# A helical minibinder on an acidic SMI1/KNR4 surface

A lone arginine stands among the aspartates, glutamates and uncharged residues of our binding site. The target is an SMI1/KNR4 family protein from Megamonas.

Target sequence: MNIEFMLKNFNIEKEKGATKEEITIAEKIYNFVLPNFYKEMLIFSNGMDIDSIVGEENFISLFGLKRIYEDNRDLYETSIYLPGFLVIGCTGGEEVLVVEQKKQTKKIYIYDDDALFPNEETFVVVNIEKWFLNGCPMGEELYKCIY

Our starting minibinder, 94 residues long: GKREKQIARDLVRLARSATDSINESEALLANPELQNVKTLEIVLFSLVRGAAILRSGIKRKPGGKATPSEQAILDIADDLRIELTAALEEAKAQ

All structures and outcomes here are computed, so experiments might tell a different story.

The binder presents two helices. Helix 1 passes that arginine, the target's Arg67, and its loop around Gly93, while helix 2 runs from the target's Phe117 toward Leu75. Each trial builds on the best design so far and is compared with it.

## Helix 1 and the target's loops

Trial 1 is R13D. The binder's Arg13 lies against the target's Cys90, Gly93 and Glu94, hydrogen-bonds to Tyr76 and forms a salt bridge with Asp113. Predicted binding is far weaker. The variant cannot be placed reliably, plausibly because aspartate brings negative charge into an acidic pocket.

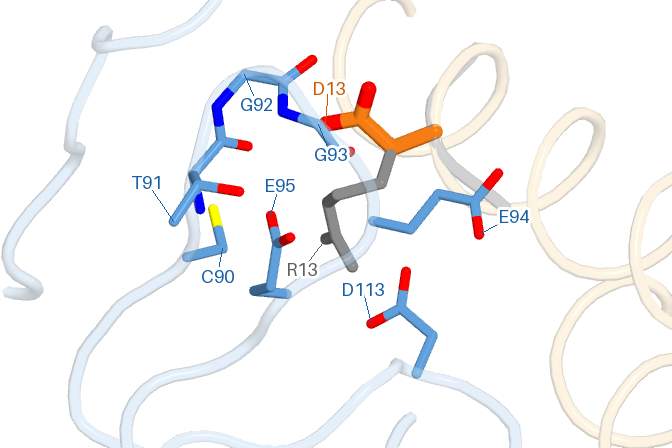
R13D overlaid on the earlier pose, with the old side chain gray, the new one orange, and target residues including Glu94 and Asp113 blue. The close-ups each come from a single predicted structure, whose polar contacts are dashed; the text counts only contacts that most of the models share.

Trial 2 combines R3E and D20R. The binder's Arg3 pairs with the target's Glu70 and Asp71 near Arg67, and its Asp20 sits beside the target's like-charged Glu94. Predicted affinity is about the same, so we keep the start. Arg20 bridges to the target's Glu94, Asp112 and Asp114, while Glu3 makes no lasting contact. A gain and a loss may cancel.

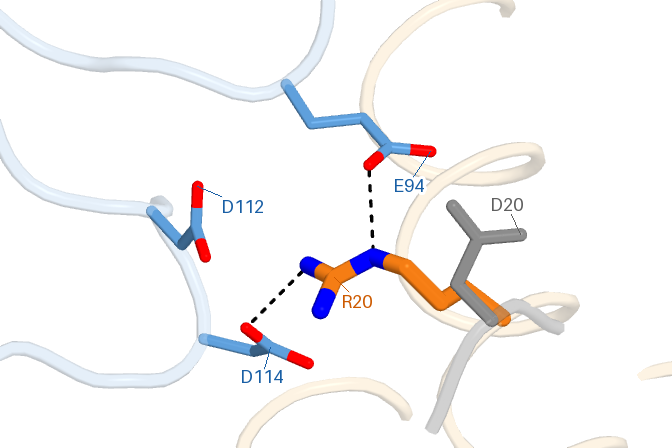
D20R beside the target's Glu94, Asp112 and Asp114.

## Around Leu75 and Glu94

Trial 3 is S56K, on helix 2, where serine only grazes the target's Asp74 and Leu75. This is a better predicted binder, and we carry it forward. Lys56 lies against Leu75 and reaches the target's Glu77, so both its length and its charge probably help.

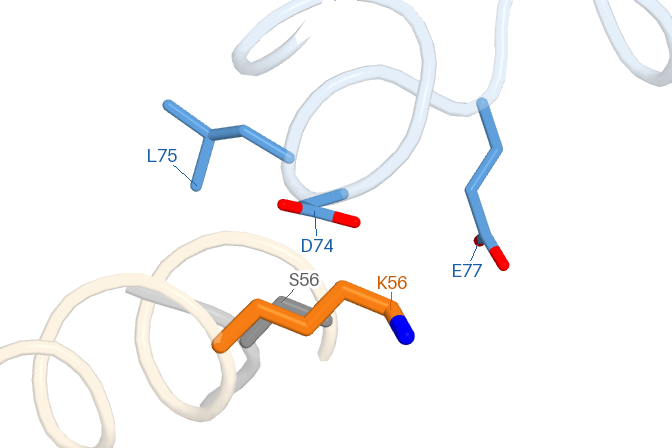
S56K with the target's Asp74, Leu75 and Glu77.

Trial 4 makes S17R and I53R. The binder's Ser17 touches the target's Glu94 and hydrogen-bonds to Asp113; its Ile53 rests on the target's Leu75. Predicted affinity is far lower. No dependable arrangement emerges. Either arginine may be too large for its place, however acidic the surroundings.

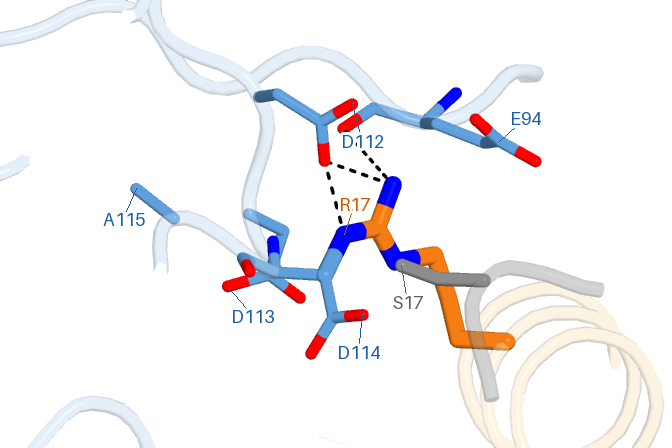
S17R near the target's Glu94, Asp113 and Asp114.

Trial 5 brings R9K and R13H. The binder's Arg9 pairs with the target's Asp49 and leans on Phe59, while Arg13 occupies its pocket. Together the edits are predicted to impair binding severely. Lys9 keeps the same partners, but His13 trades the target's Tyr76 and Asp113 for backbone hydrogen bonds to Thr91 and Gly93. Mostly neutral histidine is the likelier cause, though it is never tested alone.

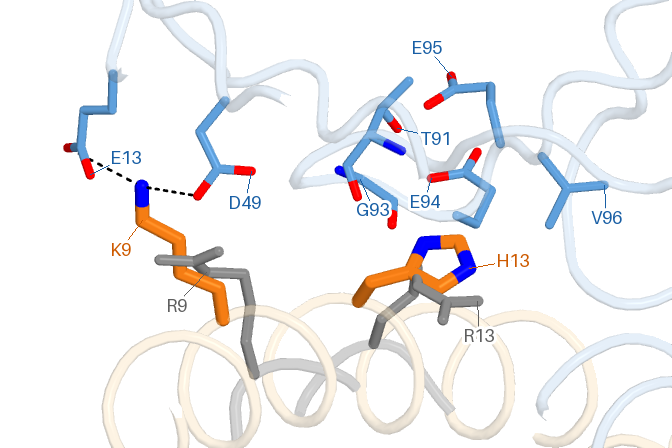
R13H and R9K with the target's Asp49, Thr91, Gly93 and Glu94.

## The Asp114 loop

Trial 6 joins I22A and S46K. The binder's Ile22 has no regular partner on the target, and its Ser46 just brushes the target's Asp114 and Phe117. Predicted binding is much stronger, and both edits enter the best design so far. Lys46 settles against the target's Asp114 and Ala115, while Ala22 stays out of contact. Positive charge beside this acidic loop is a plausible explanation, but I22A could contribute indirectly.

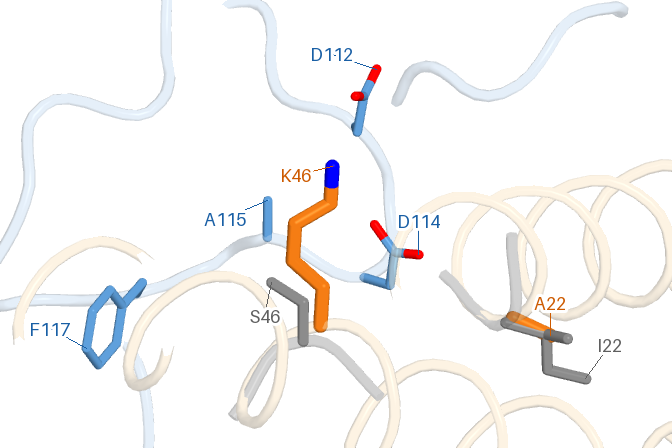
S46K and I22A, with the target's Asp112, Asp114, Ala115 and Phe117.

Trial 7, K46R, replaces that lysine on the target's Asp114 and Ala115. The edit is predicted to be harmless but no improvement, so lysine stays. Arginine adds salt bridges to the target's Asp112 and Asp114; perhaps lysine already supplies the charge that matters.

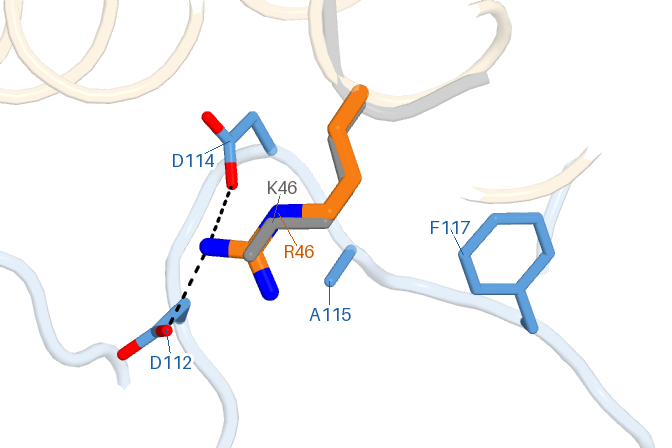
K46R beside the target's Asp112, Asp114 and Ala115.

## Helix 2 along Asp71 to Tyr81

Trial 8 is K2R with K56Y. The binder's Lys2 pairs with the target's Glu15, and its Lys56 with the target's Glu77. The result is a far poorer predicted binder. Arg2 keeps its partner and adds the target's Asp49, whereas Tyr56 touches the target's Asp74 and Leu75 without bridging to Glu77. That loss may be responsible, although the binder's Arg13, Arg16 and Arg49 also shed contacts.

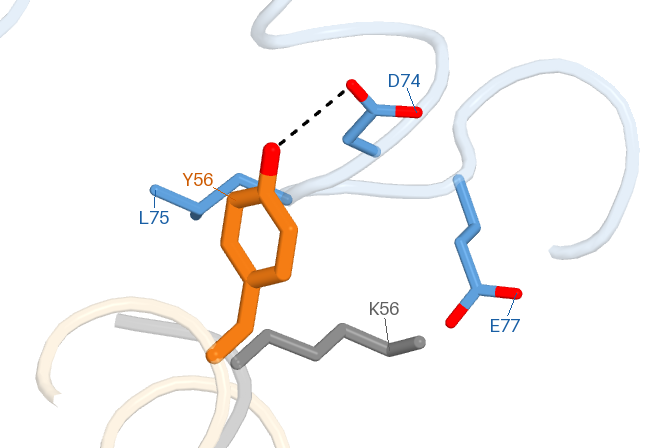
K56Y with the target's Asp74, Leu75 and Glu77.

Trial 9 is R60D. The binder's Arg60 forms a salt bridge with the target's Asp71 and lies against Leu75. Predicted affinity is much lower. Asp60 holds neither contact, and repulsion from Asp71 is a reasonable suspect.

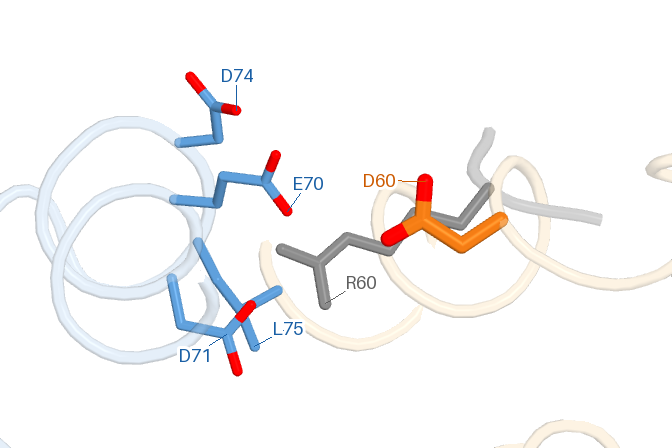
R60D near the target's Glu70, Asp71 and Leu75.

Trial 10 pairs K38L with K56Q. The binder's Lys38 skims the target's Glu120, while its Lys56 spans the target's Leu75 and Glu77. Predicted binding is weaker. Leu38 has no stable contact, and Gln56 only brushes the surface. The Glu77 salt bridge is missing again, which suggests that charge matters at position 56.

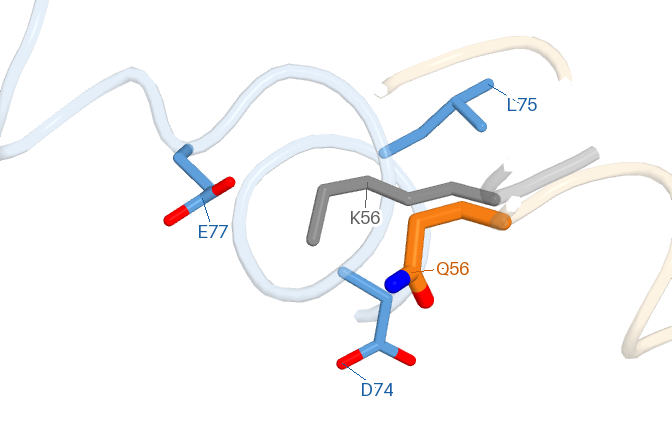
K56Q with the target's Asp74, Leu75 and Glu77.

Trial 11 makes K46D and R49F. The binder's Lys46 sits on the target's Asp114 loop; its Arg49 pairs with the target's Glu77 and hydrogen-bonds to Tyr81 and the Tyr76 backbone. The combination is predicted to be very harmful. The binder's placement becomes uncertain. Aspartate may repel the loop, and phenylalanine cannot make arginine's polar contacts, but we cannot divide the blame.

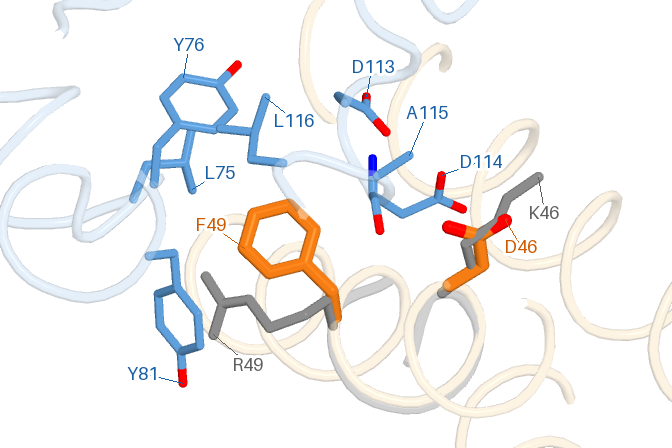
R49F and K46D overlaid on the earlier pose, near the target's Tyr76, Tyr81 and Asp114.

Trial 12, R60V, returns to the arginine on the target's Asp71 and Leu75. Predicted binding is far weaker. Valine makes no persistent contact. Since a neutral replacement also suffers, losing arginine's reach and charge may explain trial 9 even without repulsion.

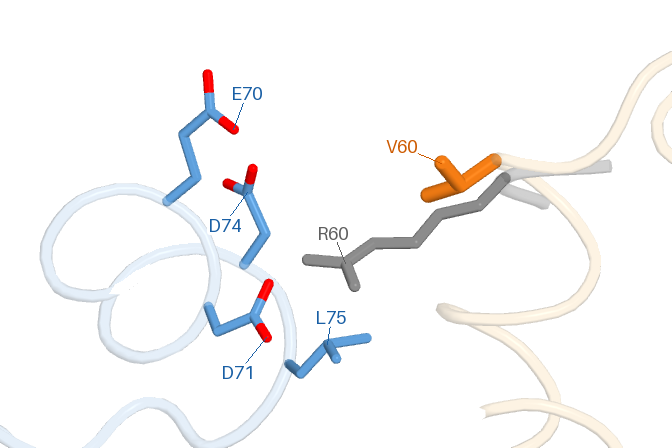
R60V near the target's Asp71, Asp74 and Leu75.

## The center, around Tyr76 and Asp113

Trial 13 combines S17Y and F45V. The binder's Ser17 hydrogen-bonds to the target's Asp113, and its Phe45 nestles among the target's Tyr81, Leu116 and Phe117. We get a much poorer predicted binder. Tyr17 keeps the hydrogen bond, but Val45 reaches only Phe117, and the binder's Arg13 loses its contact with Cys90 and its bridge to Asp113. Crowding at 17, lost hydrophobic contact at 45, or both could account for this.

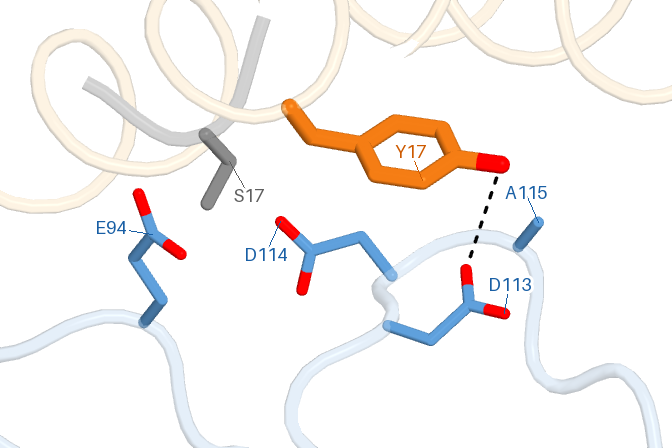
S17Y beside the target's Asp113, Asp114 and Ala115.

Trial 14 is R13K, at the arginine that engages the target's Tyr76 and Asp113. Predicted affinity is essentially unchanged, and we retain arginine. Lysine gives up those partners and hydrogen-bonds to the backbone of the target's Thr91 and Gly93. Histidine makes those bonds too, so positive charge seems more important here than any particular contact.

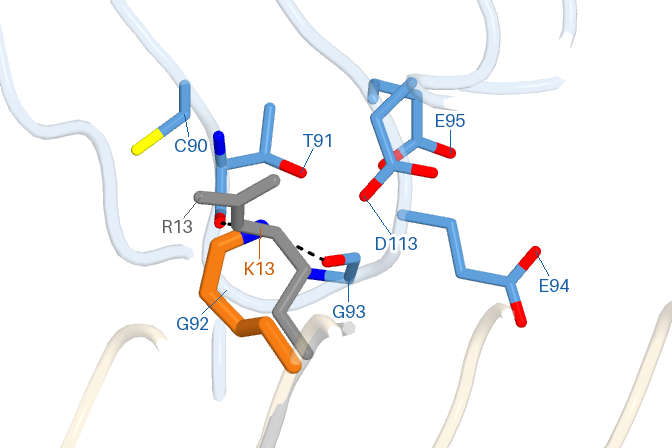
R13K with the target's Cys90, Thr91, Gly93 and Asp113.

Trial 15 brings R9I and I53Y. The binder's Arg9 meets the target's Asp49 and Phe59, and its Ile53 meets the target's Leu75. These edits are predicted to impair binding greatly. There is no trustworthy complex to inspect, but isoleucine cannot form a salt bridge, and tyrosine may crowd position 53.

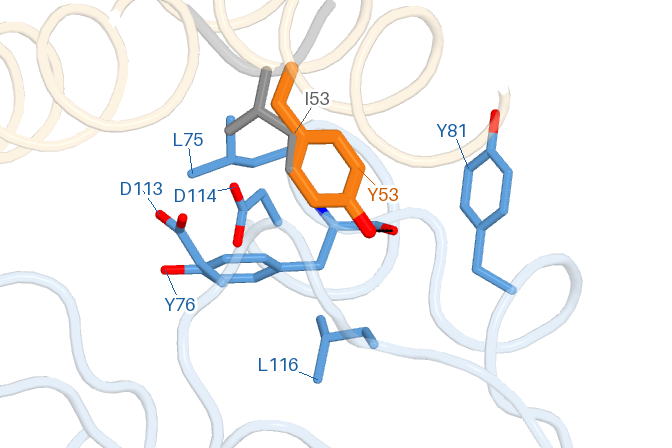
I53Y near the target's Leu75, Tyr76 and Tyr81.

Trial 16 is R3K with R49E. The binder's Arg3 now only grazes the target's Glu70, while its Arg49 links the target's Tyr76, Glu77, Tyr81 and Asp114. Predicted affinity is far lower. The variant finds no clear position on the target. Reversing the charge at 49 seems a likelier cause than the mild exchange at 3.

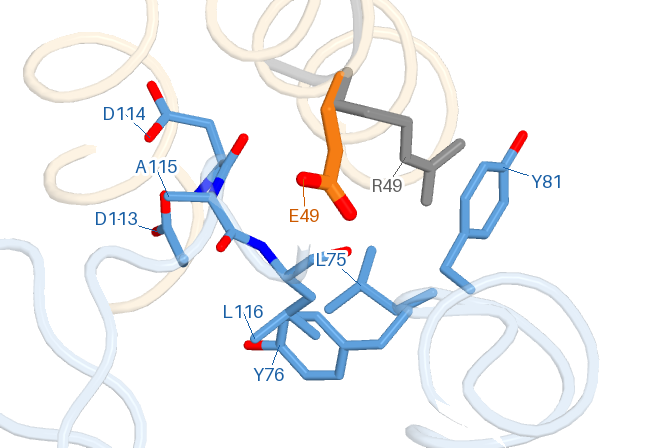
R49E overlaid on the earlier pose, with the target's Tyr76, Tyr81 and Asp114.

## The flanks at Asp112 and Leu75

Trial 17 joins D20R and G57V. The binder's Asp20 lies against the target's Glu94, and its Gly57 scarcely reaches the target's Leu75. The pair is predicted to improve binding, and we keep both. Arg20 bridges to the target's Glu94, Asp112 and Asp114, Val57 rests on Leu75, and the binder's Lys46 gains a bridge to Asp112. This fits the idea that R3E masks a benefit in trial 2, though valine could also supply the gain.

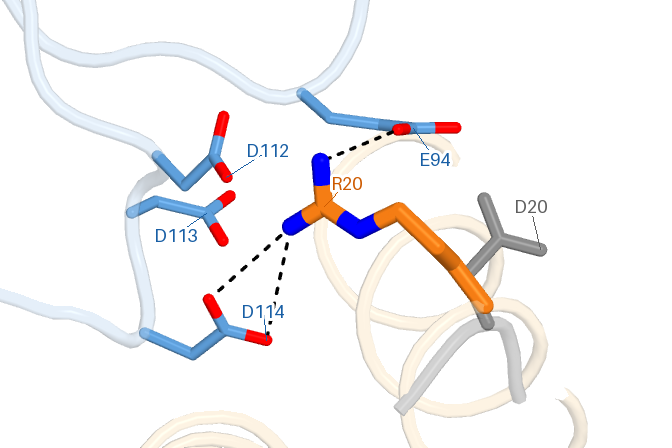
D20R with the target's Glu94, Asp112, Asp113 and Asp114.

Trial 18 repeats K46R, now that the lysine pairs with the target's Asp112 besides touching Asp114 and Ala115. Predicted binding holds about level, so lysine remains. Arginine adds a bridge to Asp114, but either positive side chain appears to suffice.

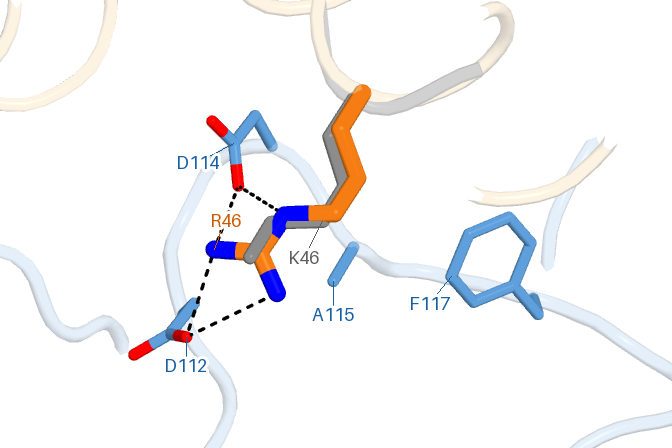
K46R near the target's Asp112, Asp114, Ala115 and Phe117.

## The whole interface

The overall best comes from trial 17. It carries D20R, I22A, S46K, K56 from the S56K edit, and G57V, and is a far better predicted binder than the start.

Final sequence: GKREKQIARDLVRLARSATRSANESEALLANPELQNVKTLEIVLFKLVRGAAILRKVIKRKPGGKATPSEQAILDIADDLRIELTAALEEAKAQ

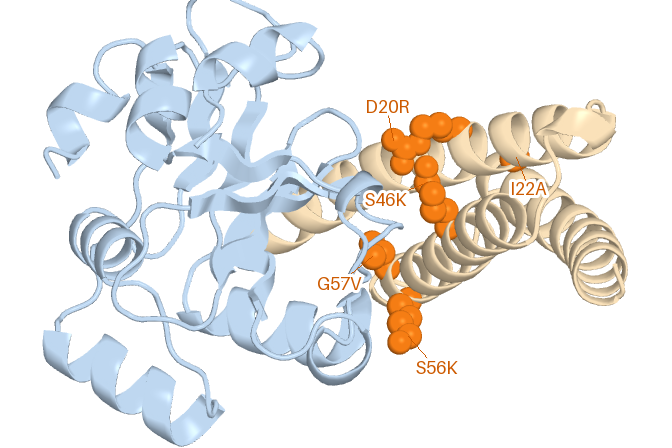
The final complex, with the target pale blue, the binder pale orange, and side chains that differ from the start as orange spheres.

So what does this target want? The predictions favor long, positive side chains facing its acids. Single edits give the clearest support for arginine or lysine at binder position 13, lysine at 56 and arginine at 60. Paired edits also point to positive residues at 46, where lysine and arginine fare alike, at 49, and more tentatively at 9 and 20.

Between those charges, the favored design keeps a small, polar Ser17, sets Phe45 against the target's aromatic patch, and covers the target's Leu75 with compact, hydrophobic Ile53 and Val57. The predictions argue against acids at 13 and 60, and probably against acids at 46 and 49, neutral residues at 56, and bulky replacements at 17 and 53, even positive ones.